# Mutating a nanobody against an archaeal DUF2283 protein

The starting design is a nanobody (VHH) that sets CDR1 and CDR3 against the strands and loops of an archaeal DUF2283 domain-containing protein. All structures and effects on binding here are computed, not measured.

Target: MKIEYDSDVDAAYIYLDESPQARAEKTIELNENIIVDFDKNGKLIGIEILSASKVLRDKSTLSTKAISA

Starting binder: EVQLVESGGGLVRAGGSLRLSCAASLRSAIWRLDAMGWFRQDPGKEREFVAAIDWDDGSTSYPDSVKGRFTISKDNARNAVYLQMNNLKPEDTAVYYCAVVLKARRKDKYKDYWGQGTQVTVSS

Folding the sequences together gives this model.
Amino acid sequence: MKIEYDSDVDAAYIYLDESPQARAEKTIELNENIIVDFDKNGKLIGIEILSASKVLRDKSTLSTKAISA
Amino acid sequence: EVQLVESGGGLVRAGGSLRLSCAASLRSAIWRLDAMGWFRQDPGKEREFVAAIDWDDGSTSYPDSVKGRFTISKDNARNAVYLQMNNLKPEDTAVYYCAVVLKARRKDKYKDYWGQGTQVTVSS
């Protein structure tokens, strides 16, 4: 599991499928700050978090050393 | 962050042709390529727009000074753009800069990155 964070837009992306071939087929907005990507087979491939510094409880998840699972 | 790799510049005689290439390396789910293109600049002068291509629909744009002589094209698989420059004139001599425009996936925010530049020299 890999986390990308961009401070310019304060957005984080959690990669649940890290393969370069991962492609979102369907995207669902859970709310204004949480967007979920699924592939063509319905598998969860990633989660985008807007306003990430305000939405995430612990800012340590936004580290550039984010843990890859 | 984006890295741009430019190539294809050089010296050519008037009436000749050159093909510029620029490849963008971008691995982000937050940002996507919105457009790529070229600008050119002589020392001491303002930077001039040369060509752009929209990354979604492939629509192209050129100023009158190069229209009909220059053609921009893209390769989506390589995140690369190409500028075919035909019937080159001495006034086309400049440093040509590749530019890429990124758009945030979920916000109306844009940022741009510029290459190092490649020299194109057109001799009489």

Numbering is sequential along each chain, not by an antibody scheme, and every mutation is in the binder.

In CDR1, S28 hydrogen-bonds to target E4, while A29 makes backbone hydrogen bonds to target E4 and Y15 and rests on target Y13 and Y15. I30 nestles against target residues 4–6 and 11–13, and W31 hydrogen-bonds to target D6.

CDR3 brings positive charge to an acidic surface. R105 pairs with target D37 and E48, R106 with target E29, and K111 with target D6 and D8. K107 and K109 both lean on target V9.

## Step 1: S28D, R105Q, R106V

Together, S28D, R105Q and R106V are predicted to bind worse than the start, which remains the running best. The variant cannot be placed reliably, but charge is a plausible cause: it removes two salt-bridging arginines and puts a carboxylate where the serine bonded to target E4. No single mutation can be blamed.

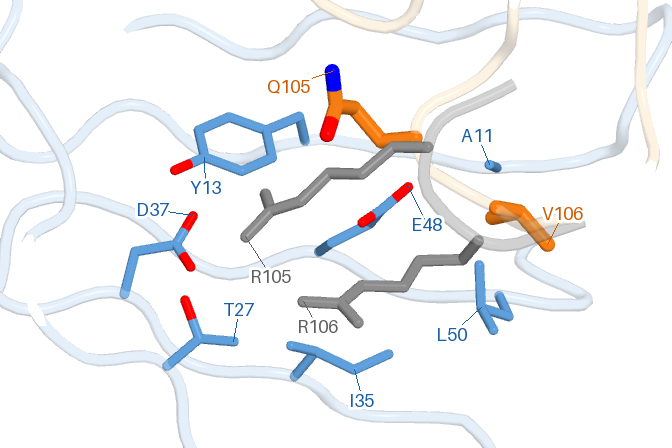
R106V and R105Q overlaid on the earlier pose near target I35, D37, E48 and L50, with old side chains gray, new ones orange and target residues blue. Throughout, dashed lines are the polar contacts of just the one model drawn; the description keeps to bonds found in a majority of the models.

## Step 2: A29I

The expected effect of A29I on affinity is detrimental, so alanine stays. There is no dependable pose to inspect. A β-branched side chain may fit awkwardly against target Y13 and Y15, straining this position's backbone hydrogen bonds.

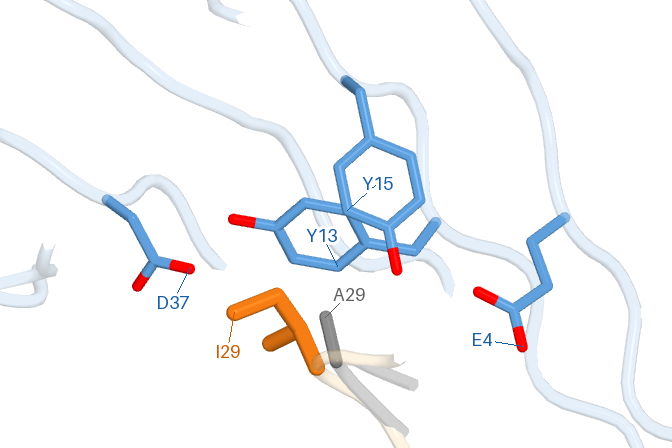
A29I beside target E4, Y13 and Y15.

## Step 3: K109I

With K109I in place, predicted binding is about the same, and the mutation is not kept. Isoleucine lies against target V9 as lysine did, suggesting that the lysine contributes through its hydrocarbon stem more than its charge.

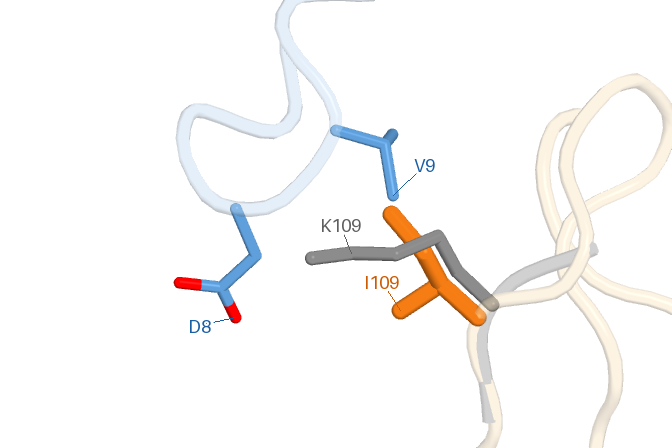
K109I with target D8 and V9.

## Step 4: I30P, R105K

When I30P and R105K are applied, binding is expected to weaken, and both are dropped. The pose is uncertain. Proline removes a backbone NH and could distort the closely fitted CDR1, while lysine may not span target T27, D37 and E48 as the arginine does.

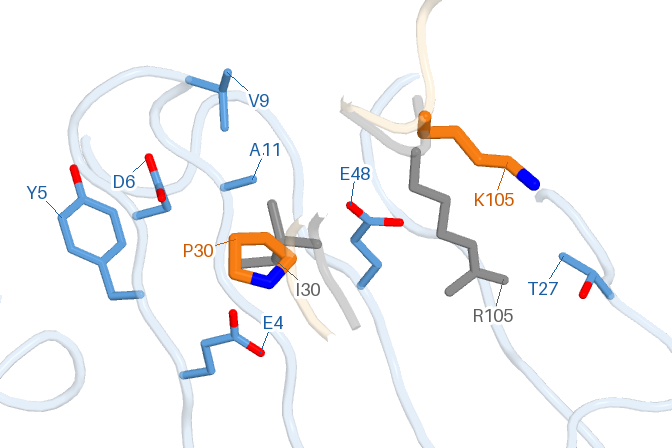
I30P and R105K overlaid on the earlier pose, near target E4, A11, T27 and E48.

## Step 5: A104R

The modelled interaction suffers with A104R, leaving the running best unchanged. The alanine only grazes target V9, and the variant has no trustworthy placement. Perhaps the loop needs a small residue here, though the contacts do not establish that.

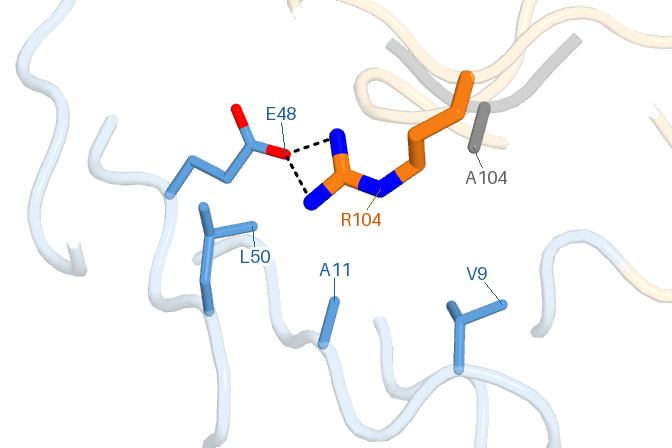
A104R near target V9, A11, E48 and L50.

## Step 6: W31Y, K107H, K109Y

W31Y, K107H and K109Y together improve predicted binding, and the variant becomes the running best. Y31 keeps the hydrogen bond to target D6 but no longer rests on target V9. H107 preserves both the packing against target V9 and the bond to its backbone. Y109 still touches that valine and adds packing and a hydrogen bond with target D8.

That addition is a tempting explanation, but it is not isolated. The gain comes despite R105 losing its salt bridge to target E48 and R106 losing its bridge to target E29.

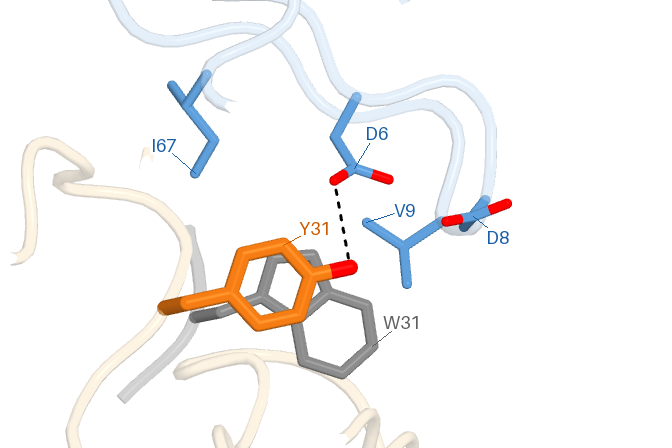
W31Y with target D6, D8 and V9.

## Step 7: R27V, I30V

No real change in affinity is expected from R27V with I30V, and neither is carried forward. V27 loses the arginine's marginal contacts, V30 retains only target A11, and binder A29 loses its backbone bond to target E4.

Gains elsewhere may compensate: binder A77 makes a backbone hydrogen bond to target R23, and R105 and R106 recover their bridges to target E48 and E29, respectively, although R106 lets go of target E48.

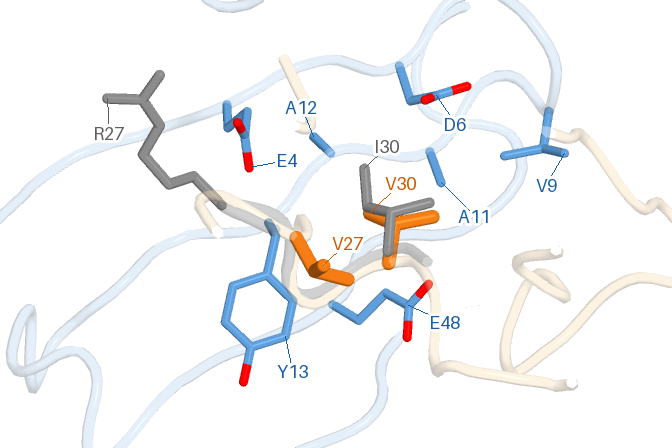
I30V and R27V near target E4, A11, A12 and Y13.

## Step 8: S28F, H107N

Carrying S28F and H107N, the nanobody is predicted to bind less well, so both are discarded. F28 trades the hydrogen bond to target E4 for packing against target Y13, A22 and I45. N107 only brushes target V9, without the bond to its backbone. The binder shifts, its salt bridges rearrange, and A29 loses both backbone bonds. The new hydrophobic contact apparently cannot repay these losses.

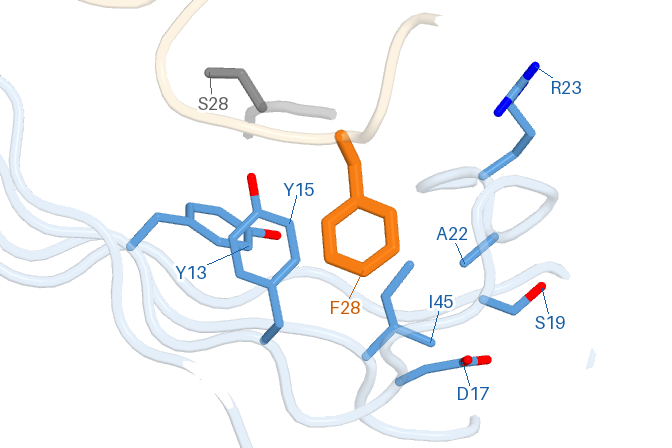
S28F near target Y13, A22 and I45, with the old binder overlaid on the new pose.

## Step 9: R27K, Y31E

Introducing R27K and Y31E is expected to loosen binding, and the running best stands. No convincing pose emerges. R27K is conservative and peripheral, so suspicion falls on Y31E, which puts negative charge where tyrosine bonded to target D6, although the two are not tested separately.

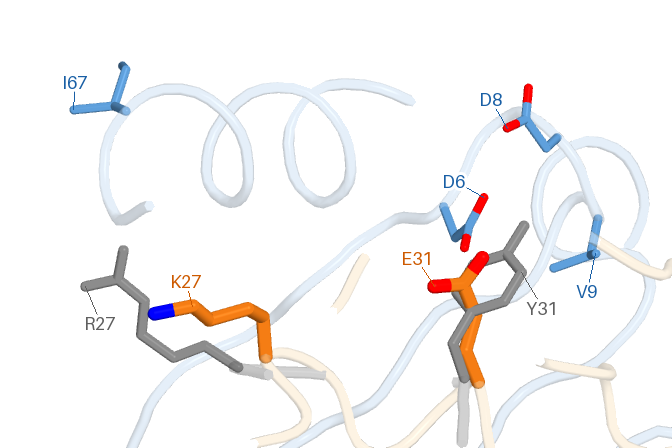
Y31E and R27K with target D6, D8 and V9.

## Step 10: R106H

The computed interaction benefits from R106H, which joins the running best. Histidine keeps the packing against target I35, E48 and L50 but gives up the salt bridges that R106 by now makes to target D37 and E48. Binder R105 regains its bridge to target E48, so the neighbouring arginines may have been competing.

Further away, binder K111 settles against target D8, and binder Y113 hydrogen-bonds to the backbone of target A69.

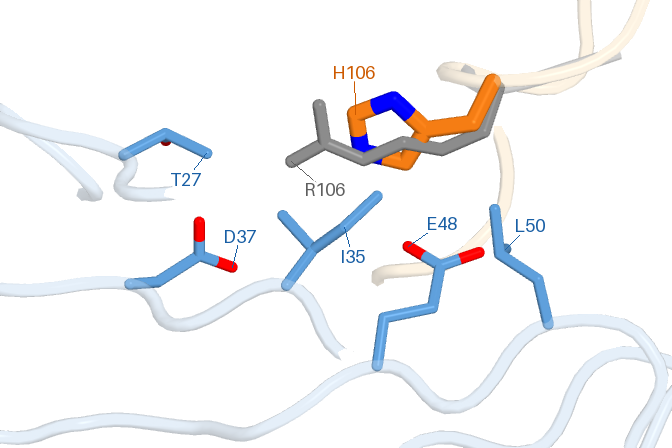
R106H beside target I35, D37, E48 and L50.

## Step 11: A29M, I30V, Y109V

Against the running best, the combination of A29M, I30V and Y109V is predicted to bind far worse and is set aside. M29 reaches target A24 but loses the backbone bond to target E4, and V30 merely skims the surface. Hydrogen bonds also disappear from binder positions 28, 109 and 113. I30V was tolerated in different company in step 7, so the damage plausibly reflects several losses accumulating.

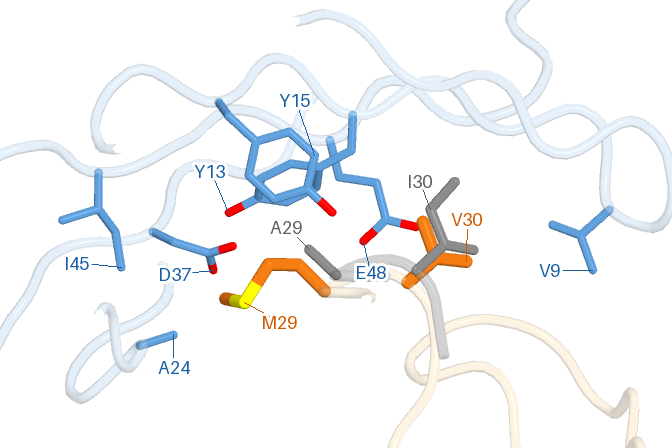
A29M and I30V near target V9, Y13, Y15 and A24.

## Step 12: A104Y

A104Y is strongly detrimental to predicted affinity and is not kept. With no reliable pose, we cannot see what replaces alanine's glancing contact with target V9. Since neutral tyrosine and charged arginine both do harm, bulk is a likelier common cause than charge.

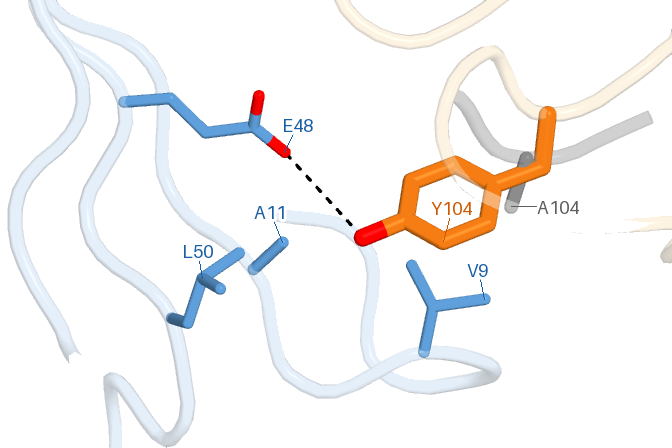
A104Y near target V9, A11, E48 and L50.

## Step 13: R27M, A29R, V101I

With R27M, A29R and V101I in place, the nanobody is expected to bind better, and all three enter the running best. R29 preserves alanine's backbone bonds and its packing against target Y13 and Y15, then adds hydrogen bonds to the backbone of target D17, S19 and I45. Arginine suits such a site, with a stem unbranched at the β-carbon and a tip that can donate to several carbonyls.

M27 remains peripheral, I101 has no persistent target contact, and binder Y113 loses its bond to target A69. A29R is thus the likeliest contributor, though it is not tested alone.

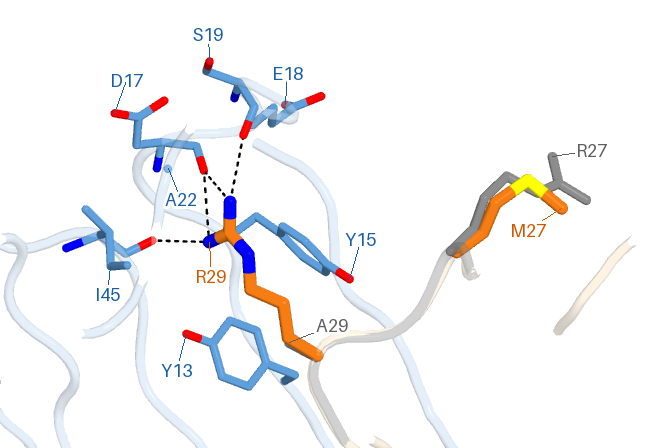
A29R and R27M with target Y13, Y15, D17, S19 and I45.

## Step 14: R29F, I30K, H106F

When R29F, I30K and H106F are applied, modelled binding weakens sharply, and none is retained. The binding geometry is unresolved, leaving us to reason from chemistry. F29 cannot reproduce arginine's side-chain hydrogen bonds, K30 brings charge into a packed site, and F106 may fit target I35 and L50 differently from histidine.

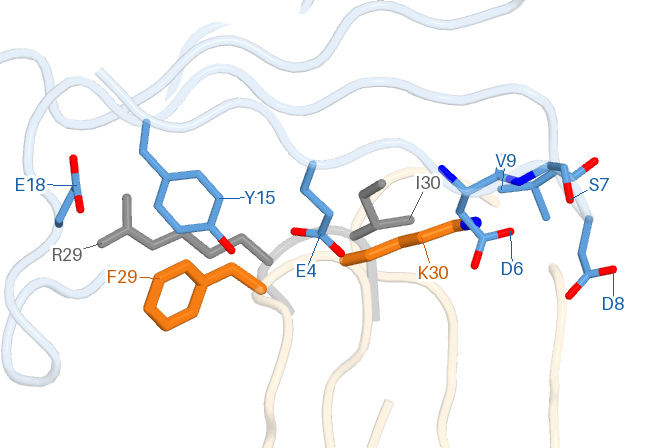
R29F and I30K overlaid on the earlier pose, near target E4, D6, V9 and Y15.

## Step 15: A104R

The predicted interaction suffers badly when A104R is made in this newer background, so alanine remains. This time there is a pose: R104 lies against target V9 and forms a salt bridge with target E48. But the binder moves, S28 loses its bond to target E4, and R29 loses its backbone bonds to target E4 and Y15. Accommodating the arginine seems to pull CDR1 out of register.

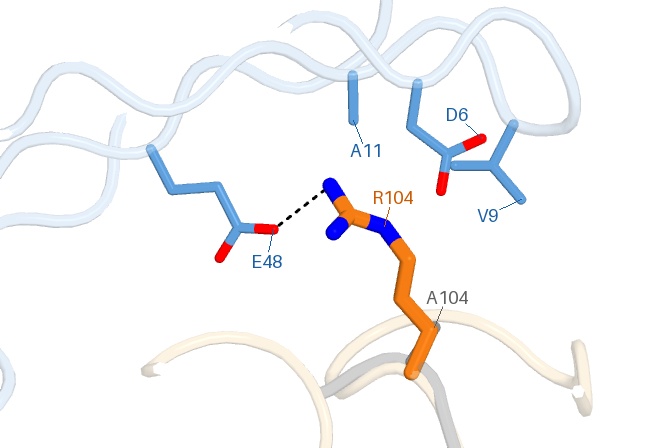
A104R with target D6, V9, A11 and E48.

## Step 16: L33I, D112H

L33I with D112H is predicted to bind better than the running best, and both are kept. Neither position holds a lasting contact with the target before or after, so the contacts do not explain the gain. An indirect effect on loop shape is possible.

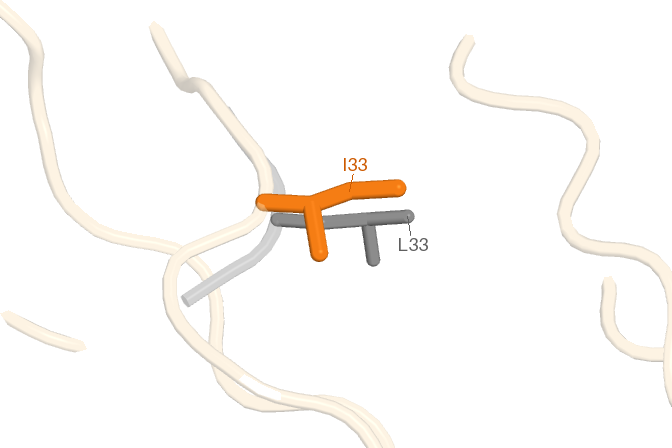
L33I, with no target residue close enough to be drawn.

## The resulting design

The best design overall carries R27M, A29R, W31Y, L33I, V101I, R106H, K107H, K109Y and D112H. Its interface is modelled with confidence, and it is predicted to bind far better than the start.

Final binder: EVQLVESGGGLVRAGGSLRLSCAASLMSRIYRIDAMGWFRQDPGKEREFVAAIDWDDGSTSYPDSVKGRFTISKDNARNAVYLQMNNLKPEDTAVYYCAVILKARHHDYYKHYWGQGTQVTVSS

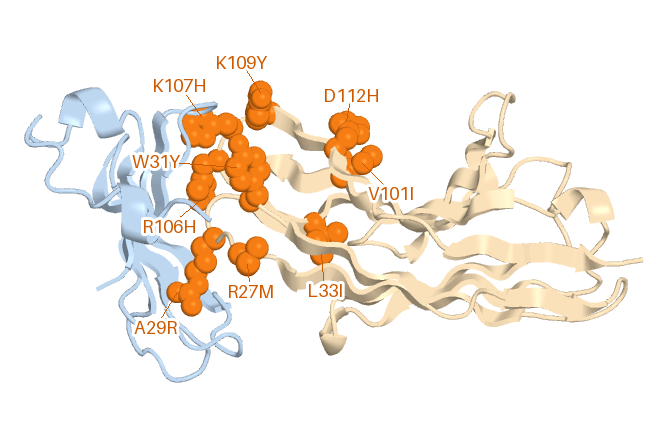
The final complex, with the target pale blue, the binder pale orange and side chains that differ from the start as orange spheres.

## What this target wants

The predictions favor a CDR1 held in register by backbone hydrogen bonds from position 29 to target E4 and Y15. Around those, they favor serine at 28 bonding to target E4, arginine at 29 reaching the target backbone, and an aromatic hydrogen-bond donor at 31 for target D6. Position 30 suits an aliphatic residue, with isoleucine covering target A11–Y13 more fully than valine.

In CDR3, they favor selectively placed positive charge: R105 for target D37 and E48, and K111, never varied here, for target D6 and D8. Histidine suits position 106 against target I35 and L50. Position 107 appears to want a donor for the backbone of target V9, and 109 a side chain that covers that valine, with tyrosine also reaching target D8.

They argue against bulk at binder position 104 and isoleucine at 29. Less certainly, because the mutations came in groups, they disfavor acidic residues at 28 or 31 and proline or lysine at 30. Above all, they discourage gaining a side-chain contact at the cost of both CDR1 backbone bonds.